This post follows a minibinder, a small designed protein of 92 residues, made against a bacterial diadenosine tetraphosphate hydrolase, an enzyme that breaks down the nucleotide Ap4A. Structures and effects alike were computed from models and their interface scores; none was measured in an experiment.

Target sequence: MAETIFSKIIRGEIPCHKVYEDEHVLAFLDVNPVSVGHTLVIPKEPAPTLDQLSDDAAAALGRALPRICRAVKTTIGVSAYNVLQNNEPLAHQAVFHVHFHIIPKADAESGLGVGWPSRPVGDDAPELAEKMRKALA

Starting binder sequence: GTEEQIEILYELLQDVLEDGAPEFFFDQFSYILSMVAFLMGSEEIEEEVEEAKGEFRRVMARRDEMSPEELREEMERVVDRFIDRVRRALRR

The starting design was a helical protein that met the target mainly through two helices. On helix 1, the binder's Gln5, Ile8, Leu9 and Leu12 lay over the target's Ile5, Lys8, Ile14 and Pro15. On helix 2, Tyr31, Met35, Phe38 and Leu39 covered a largely nonpolar surface that included the target's Ile5, Phe6, Ile14, Pro15, Cys16 and Val31. Ser30 hydrogen-bonded to the target's Asn32, and Ser34 sat against Val31 and Asn32. At the edge, the binder's Phe24, in a loop, met Pro89 and Leu90, while Asp27 and Gln28 touched Ala94. Each variant below was compared with the best design so far, the parent.

## Variant 1: p.Phe24Ile + p.Met35Pro

Phe24 covered the target's Pro89 and Leu90, and Met35 sat among Ile5, Ile14 and Val31. The pair is predicted to be deleterious. The model gave no reliable placement for the variant, so its new contacts can't be read. A likely factor is proline at position 35, which disfavors a helix interior and removes a long nonpolar side chain.

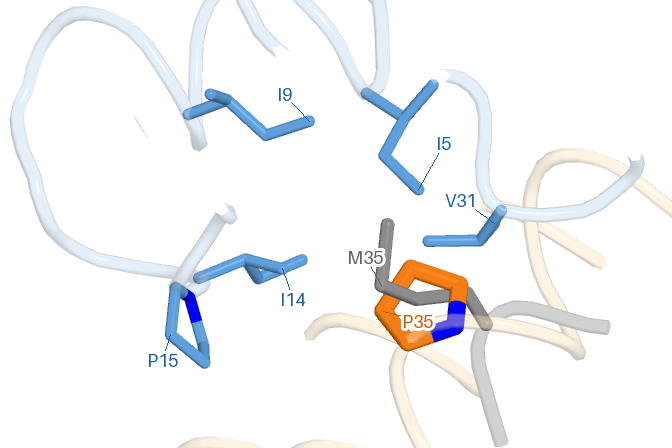
Close-up of p.Met35Pro, with the old side chain in gray, the new one in orange and the target's Ile5, Ile9, Ile14, Pro15 and Val31 in blue. These views use one predicted model apiece and draw its polar contacts as dashes; the text counts only contacts that most of the models share.

## Variant 2: p.Gln28Arg + p.Tyr31Ser

In the unchanged parent, Gln28 touched the target's Ala94, and Tyr31 lay against Ile5, Phe6 and Val31. Together the mutations are predicted to be strongly deleterious. Again no trustworthy interface emerged. Serine is too small and polar to replace tyrosine's nonpolar contacts, which probably contributed; the share due to Arg28 is unknown.

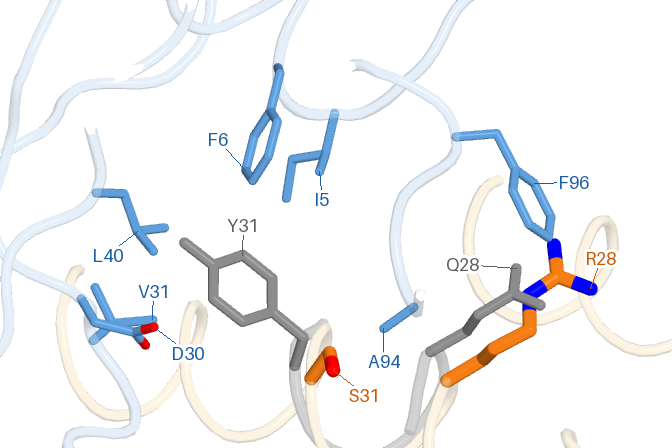
Close-up of p.Gln28Arg and p.Tyr31Ser, laid onto the earlier design's pose, near the target's Ile5, Phe6, Val31 and Ala94.

## Variant 3: p.Leu9Asn + p.Phe24Ser + p.Lys53Gln

This variant changed two nonpolar contacts and one peripheral residue. Leu9 met the target's Ile5 and Ile14, Phe24 met Pro89 and Leu90, and Lys53, on helix 3, only grazed Asn32. A strongly deleterious effect is predicted, without a dependable pose to show what replaced those contacts. The likeliest reason is the placing of polar side chains at two greasy positions, though the mutations weren't separated.

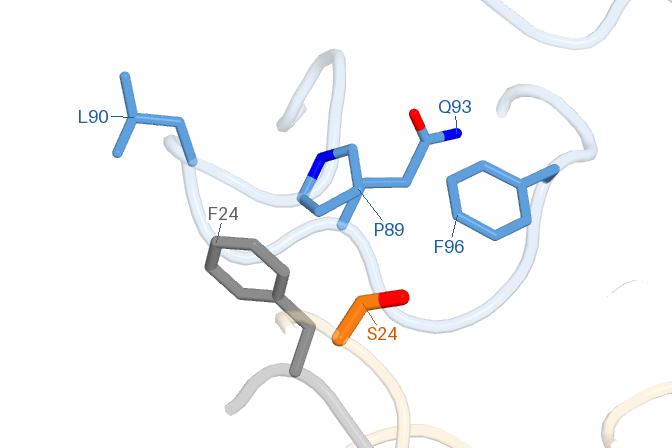
Close-up of p.Phe24Ser beside the target's Pro89, Leu90, Gln93 and Phe96.

## Variant 4: p.Ile8Gln + p.Leu9Val + p.Lys53Ser

Ile8 packed against the target's Lys8 and Ile14, next to Leu9 on Ile5 and Ile14; Lys53 had its slight contact with Asn32. The combination is predicted to be strongly deleterious, and the modelled complex was too uncertain to interpret. Glutamine brings polarity to a nonpolar contact and valine is smaller than leucine, so poorer packing along helix 1 is a plausible cause.

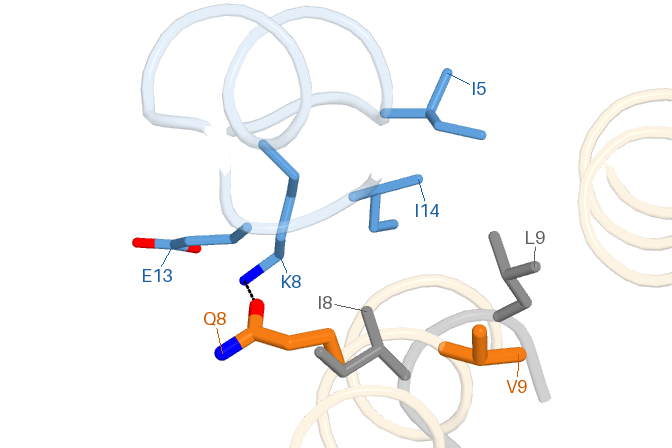
Close-up of p.Ile8Gln and p.Leu9Val near the target's Ile5, Lys8, Glu13 and Ile14.

## Variant 5: p.Asp27Glu + p.Phe38Tyr

Asp27 touched the target's Ala94. Phe38 was more enclosed, with Pro15, Cys16, His17 and Val31 around it. The predicted effect of the two mutations is deleterious. With no settled pose, the contacts don't explain why. Tyrosine adds a polar hydroxyl to a mostly nonpolar site, which may have been unwelcome, but the longer Glu27 could also have mattered.

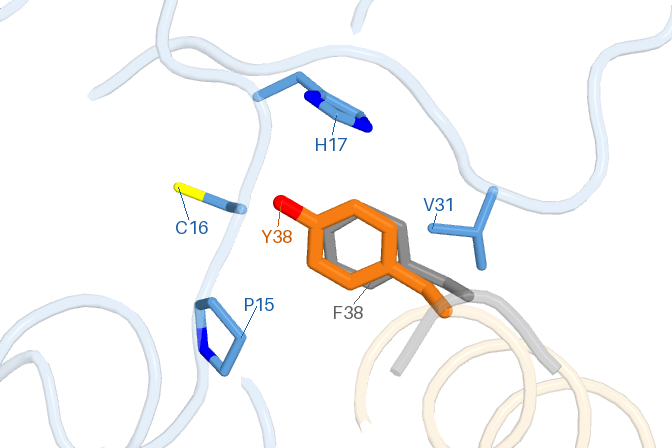
Close-up of p.Phe38Tyr among the target's Pro15, Cys16, His17 and Val31.

## Variant 6: p.Leu39Asp + p.Lys53Arg

Leu39 rested on the target's Pro15, while Lys53 stayed at the margin by Asn32. This variant is predicted to be strongly deleterious, and its binding mode couldn't be resolved. Lys53Arg preserves the positive charge, whereas Leu39Asp puts a negative charge where a nonpolar side chain had been. The aspartate is therefore the likelier culprit, though this wasn't tested alone.

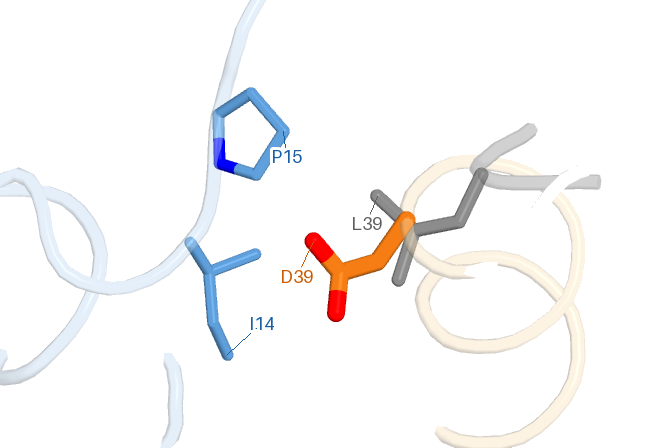
Close-up of p.Leu39Asp near the target's Ile14 and Pro15.

## Variant 7: p.Asp15Glu + p.Ser34Ala

Asp15, on helix 1, had no steady contact with the target. Ser34 packed against Val31 and Asn32. The pair is predicted to be beneficial, and both mutations were carried into the new parent. Ala34 kept the same two neighbors, and Glu15 came just within reach of the target's Glu3, while Asp27 lost its packing on Ala94. Removing a polar hydroxyl from a packed position may have helped; like charges at Glu15 and Glu3 offer no obvious gain.

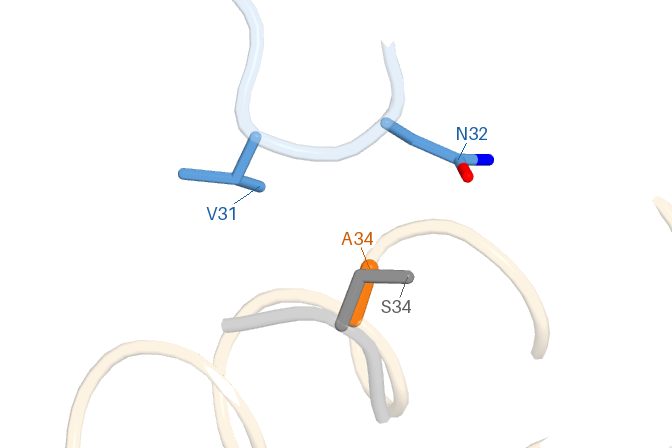
Close-up of p.Ser34Ala beside the target's Val31 and Asn32.

## Variant 8: p.Phe24Ile + p.Asp27Asn + p.Phe38Tyr

In the new parent, Phe24 still covered Pro89 and Leu90, Phe38 kept its four neighbors, and Asp27 hydrogen-bonded to the target's His92. Changing all three is predicted to be deleterious. Ile24 shifted to Pro89 and Phe96, and Asn27 touched Ala94 without the bond to His92. Tyr38 gained a hydrogen bond to His17 but no longer packed on Pro15 or Cys16. The new bond apparently didn't make up for the contacts lost across the variant.

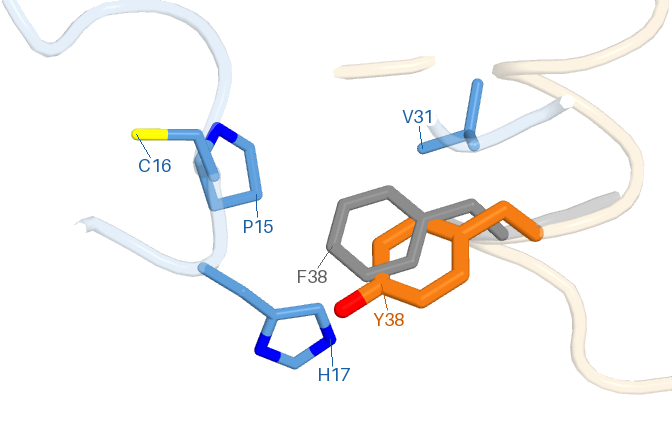
Close-up of p.Phe38Tyr with the target's Pro15, Cys16, His17 and Val31.

## Variant 9: p.Ala34Pro + p.Phe38Trp

Ala34 packed on the target's Val31 and Asn32, one turn of helix before Phe38 in its pocket of Pro15, Cys16, His17 and Val31. The outcome is predicted to be strongly deleterious, with no interface clear enough to describe. Proline within helix 2 probably disturbed the helix, and tryptophan may have been too large for the phenylalanine site; their effects can't be divided.

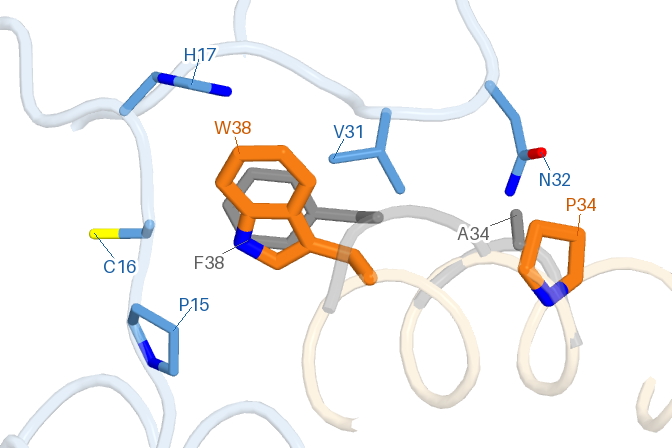
Close-up of p.Ala34Pro and p.Phe38Trp near the target's Pro15, Cys16, His17, Val31 and Asn32.

## Variant 10: p.Tyr31Met + p.Ala34Val

Here Tyr31, packed on the target's Ile5, Phe6 and Val31, was changed along with Ala34, which touched Val31 and Asn32. The two mutations are predicted to be strongly deleterious. The model didn't commit to a pose. Methionine is nonpolar but lacks tyrosine's aromatic ring and hydroxyl, and valine is bulkier than alanine; either change could have contributed.

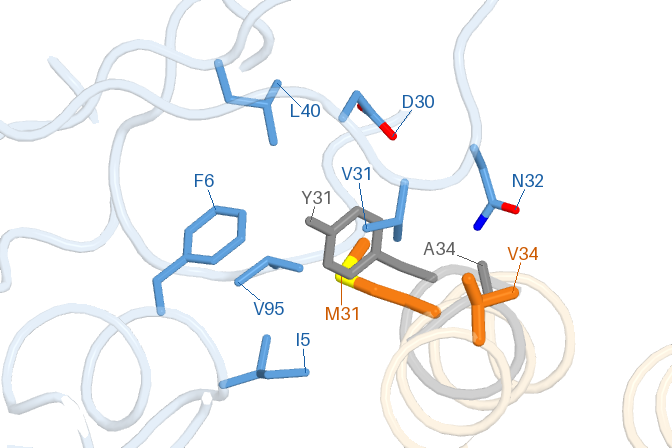
Close-up of p.Tyr31Met and p.Ala34Val around the target's Ile5, Phe6, Val31 and Asn32.

## Variant 11: p.Ile32Leu + p.Met35Trp

Ile32 had no steady contact with the target, whereas Met35 packed on Ile5, Ile14 and Val31. Replacing both is predicted to be beneficial, and the variant became the parent. Leu32 now met Ile5, and Trp35 reached Ile5, Ile9, Ile14, Cys16, Phe28 and Val31. Tyr31 gained a hydrogen bond to the target's Asp30, while some of its older packing was lost. The large aromatic side chain at 35 probably filled the nonpolar surface better than methionine.

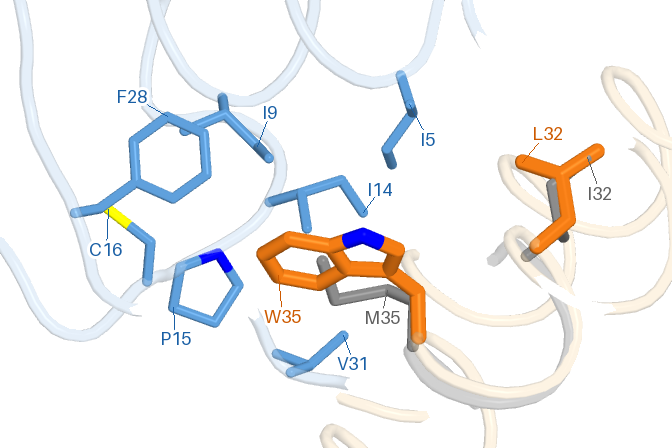
Close-up of p.Ile32Leu and p.Met35Trp among the target's Ile5, Ile9, Ile14, Phe28 and Val31.

## Variant 12: p.Glu3Ala + p.Gln28Pro + p.Glu46Leu

Neither Glu3 nor Glu46 had a steady contact with the target; Gln28 packed on Ala94 and Phe96. The trio is predicted to be beneficial, and all three mutations entered the parent. Pro28 kept Ala94 but not Phe96, and the other two new residues still made no steady contact. The contacts therefore don't explain the gain. Proline is often tolerated near the start of a helix, where position 28 lies, which may be why it did no evident harm.

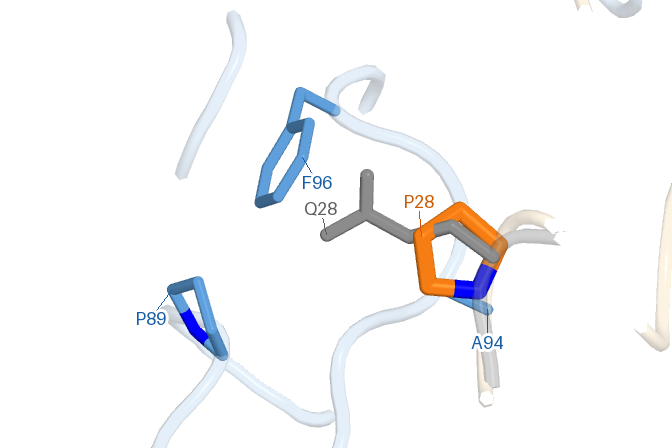
Close-up of p.Gln28Pro near the target's Pro89, Ala94 and Phe96.

## Variant 13: p.Phe24Val + p.Tyr31Thr

By now Tyr31 packed on the target's Phe6, Asp30, Asn32 and Val95 and hydrogen-bonded to Asp30. Phe24 remained on Pro89 and Leu90. Their joint replacement is predicted to be deleterious. Val24 kept only Pro89, and Thr31 was left with faint contacts to Ala94 and Val95. Both new side chains are smaller and lack an aromatic ring, which fits the reduced coverage.

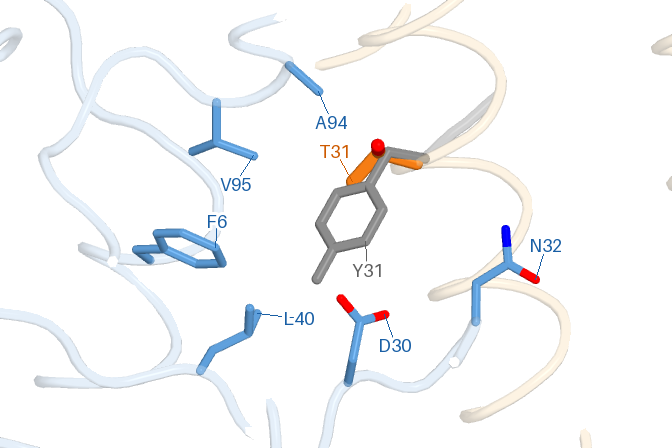
Close-up of p.Tyr31Thr near the target's Phe6, Asp30, Asn32, Ala94 and Val95.

## Variant 14: p.Asp27Phe + p.Tyr31Leu + p.Ala34Val

Asp27 hydrogen-bonded to His92 and touched Ala94, Tyr31 held the contacts just described, and Ala34 packed on Asn32. A strongly deleterious effect is predicted for the three changes, with no pose firm enough to assign new contacts. Leucine can't supply tyrosine's hydroxyl, and Phe27 removes a charge, but the decisive loss can't be identified.

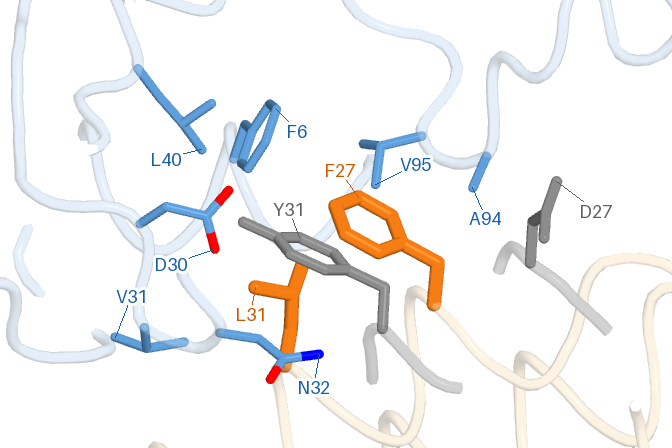
Close-up of p.Asp27Phe and p.Tyr31Leu near the target's Phe6, Asp30, Asn32 and Ala94.

## Variant 15: p.Ile8Val + p.Ala34Phe

Ile8 sat on the target's Lys8 and Ile14, and Ala34 on Asn32. This variant is predicted to be deleterious, even though Val8 and Phe34 kept those same neighbors. Elsewhere, Leu12 lost its packing on Thr4. A bulky phenylalanine at a position occupied by alanine may have strained the fit, but the contact changes alone don't settle the matter.

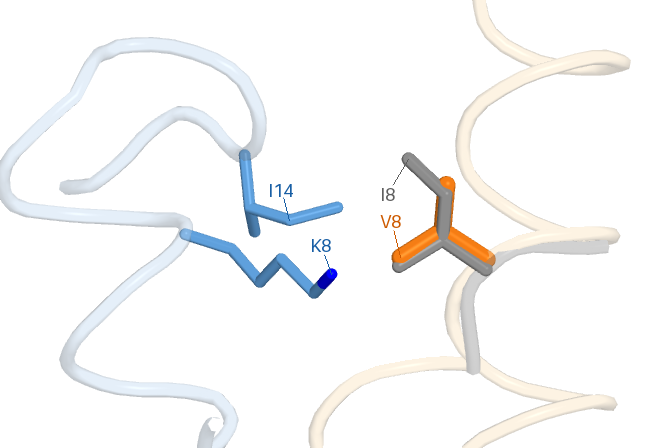
Close-up of p.Ile8Val beside the target's Lys8 and Ile14.

## Variant 16: p.Tyr31Ala + p.Ala34Gly + p.Phe38Met

Three helix 2 positions changed: Tyr31, with its packing and its bond to Asp30; Ala34, on Asn32; and Phe38, on Pro15, Cys16, His17 and Val31. Together they are predicted to be deleterious. Met38 lost Cys16, Gly34 made only slight contacts, and Ala31 kept just a hydrogen bond from its backbone to Asn32. The loss of two aromatic side chains is a likely reason.

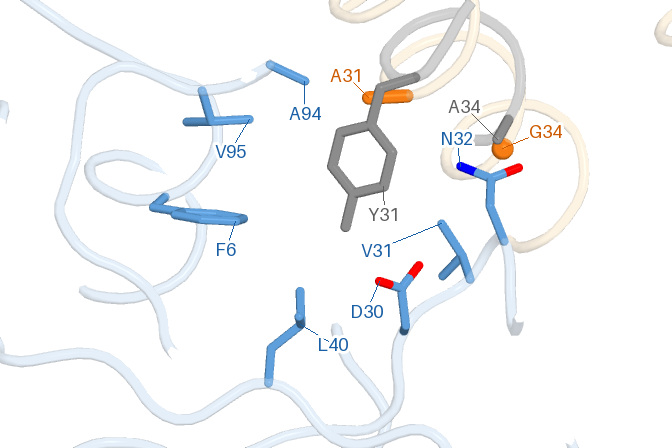
Close-up of p.Tyr31Ala and p.Ala34Gly near the target's Phe6, Asp30, Val31 and Asn32.

## Variant 17: p.Gln5Gly + p.Phe24Leu

Gln5 packed on the target's Ile14, and Phe24 on Pro89 and Leu90. The double change is predicted to be deleterious. Gly5 barely reached Ile14, and Leu24 kept Pro89 but lost Leu90. Asp27's bond to His92 and Pro28's contact with Ala94 also disappeared. Less side-chain coverage at both positions is the simplest explanation.

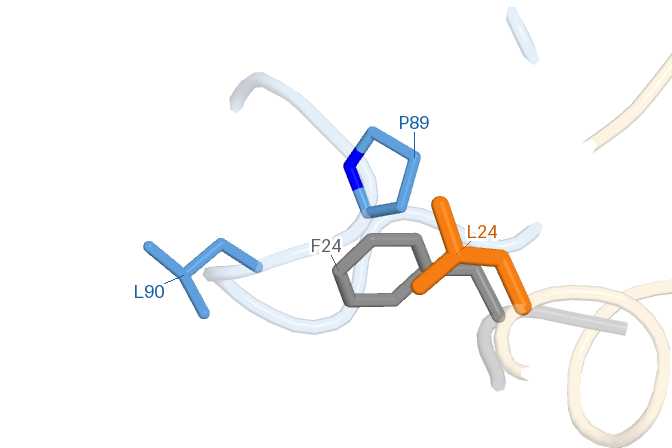
Close-up of p.Phe24Leu beside the target's Pro89 and Leu90.

## Variant 18: p.Glu15Gln + p.Asp27Ala

Glu15 made a slight contact with the target's Glu3, while Asp27 bonded to His92 and packed on Ala94. Their replacement is predicted to be neutral, so the parent was kept. Gln15 grazed Ala2 and Glu3; Ala27 retained only a trace of contact with Ala94. The bond to His92 may therefore add little overall, unless Gln15 offset its loss.

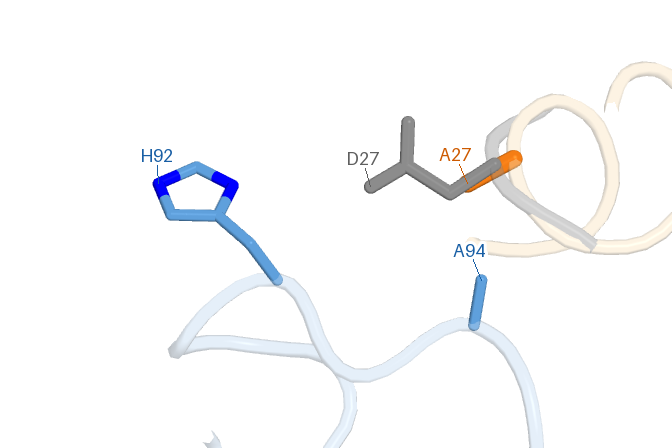
Close-up of p.Asp27Ala near the target's His92 and Ala94.

## The final design

The best design was the parent set by variant 12, carrying p.Glu3Ala + p.Asp15Glu + p.Gln28Pro + p.Ile32Leu + p.Ser34Ala + p.Met35Trp + p.Glu46Leu. Compared with the start, the full set is predicted to be strongly beneficial.

Final binder sequence: GTAEQIEILYELLQEVLEDGAPEFFFDPFSYLLAWVAFLMGSEEILEEVEEAKGEFRRVMARRDEMSPEELREEMERVVDRFIDRVRRALRR

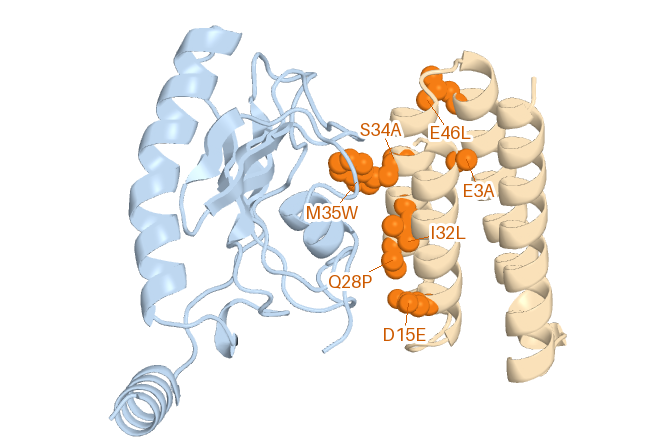
The whole final complex, with the target in pale blue, the binder in pale orange and the side chains that differ from the start as orange spheres.

## What this target wants from a binder

The predictions favor a nonpolar helix 2 face with well-placed aromatics. Trp35 spans the target's Ile5, Ile9, Ile14, Phe28 and Val31, and Phe38 covers Pro15, Cys16, His17 and Val31. Tyrosine, tryptophan and methionine at 38 all appeared in losing combinations. Tyr31 seems to suit its mixed surroundings by pairing an aromatic ring with a hydrogen bond to Asp30; no replacement tried there did better. Position 34 favors small alanine, since glycine, valine, proline and phenylalanine all came with losses.

Around this center, Ile8, Leu9, Leu12 and Leu39 favor nonpolar side chains, and Phe24 favors an aromatic one against Pro89 and Leu90. Asp27 looks more negotiable. The things to avoid are polar or charged residues in the nonpolar patches, smaller replacements for the key aromatics, and proline inside helix 2, though Pro28 near its start was accepted. Most of these mutations were tested in combination, so the lessons for single positions remain tentative.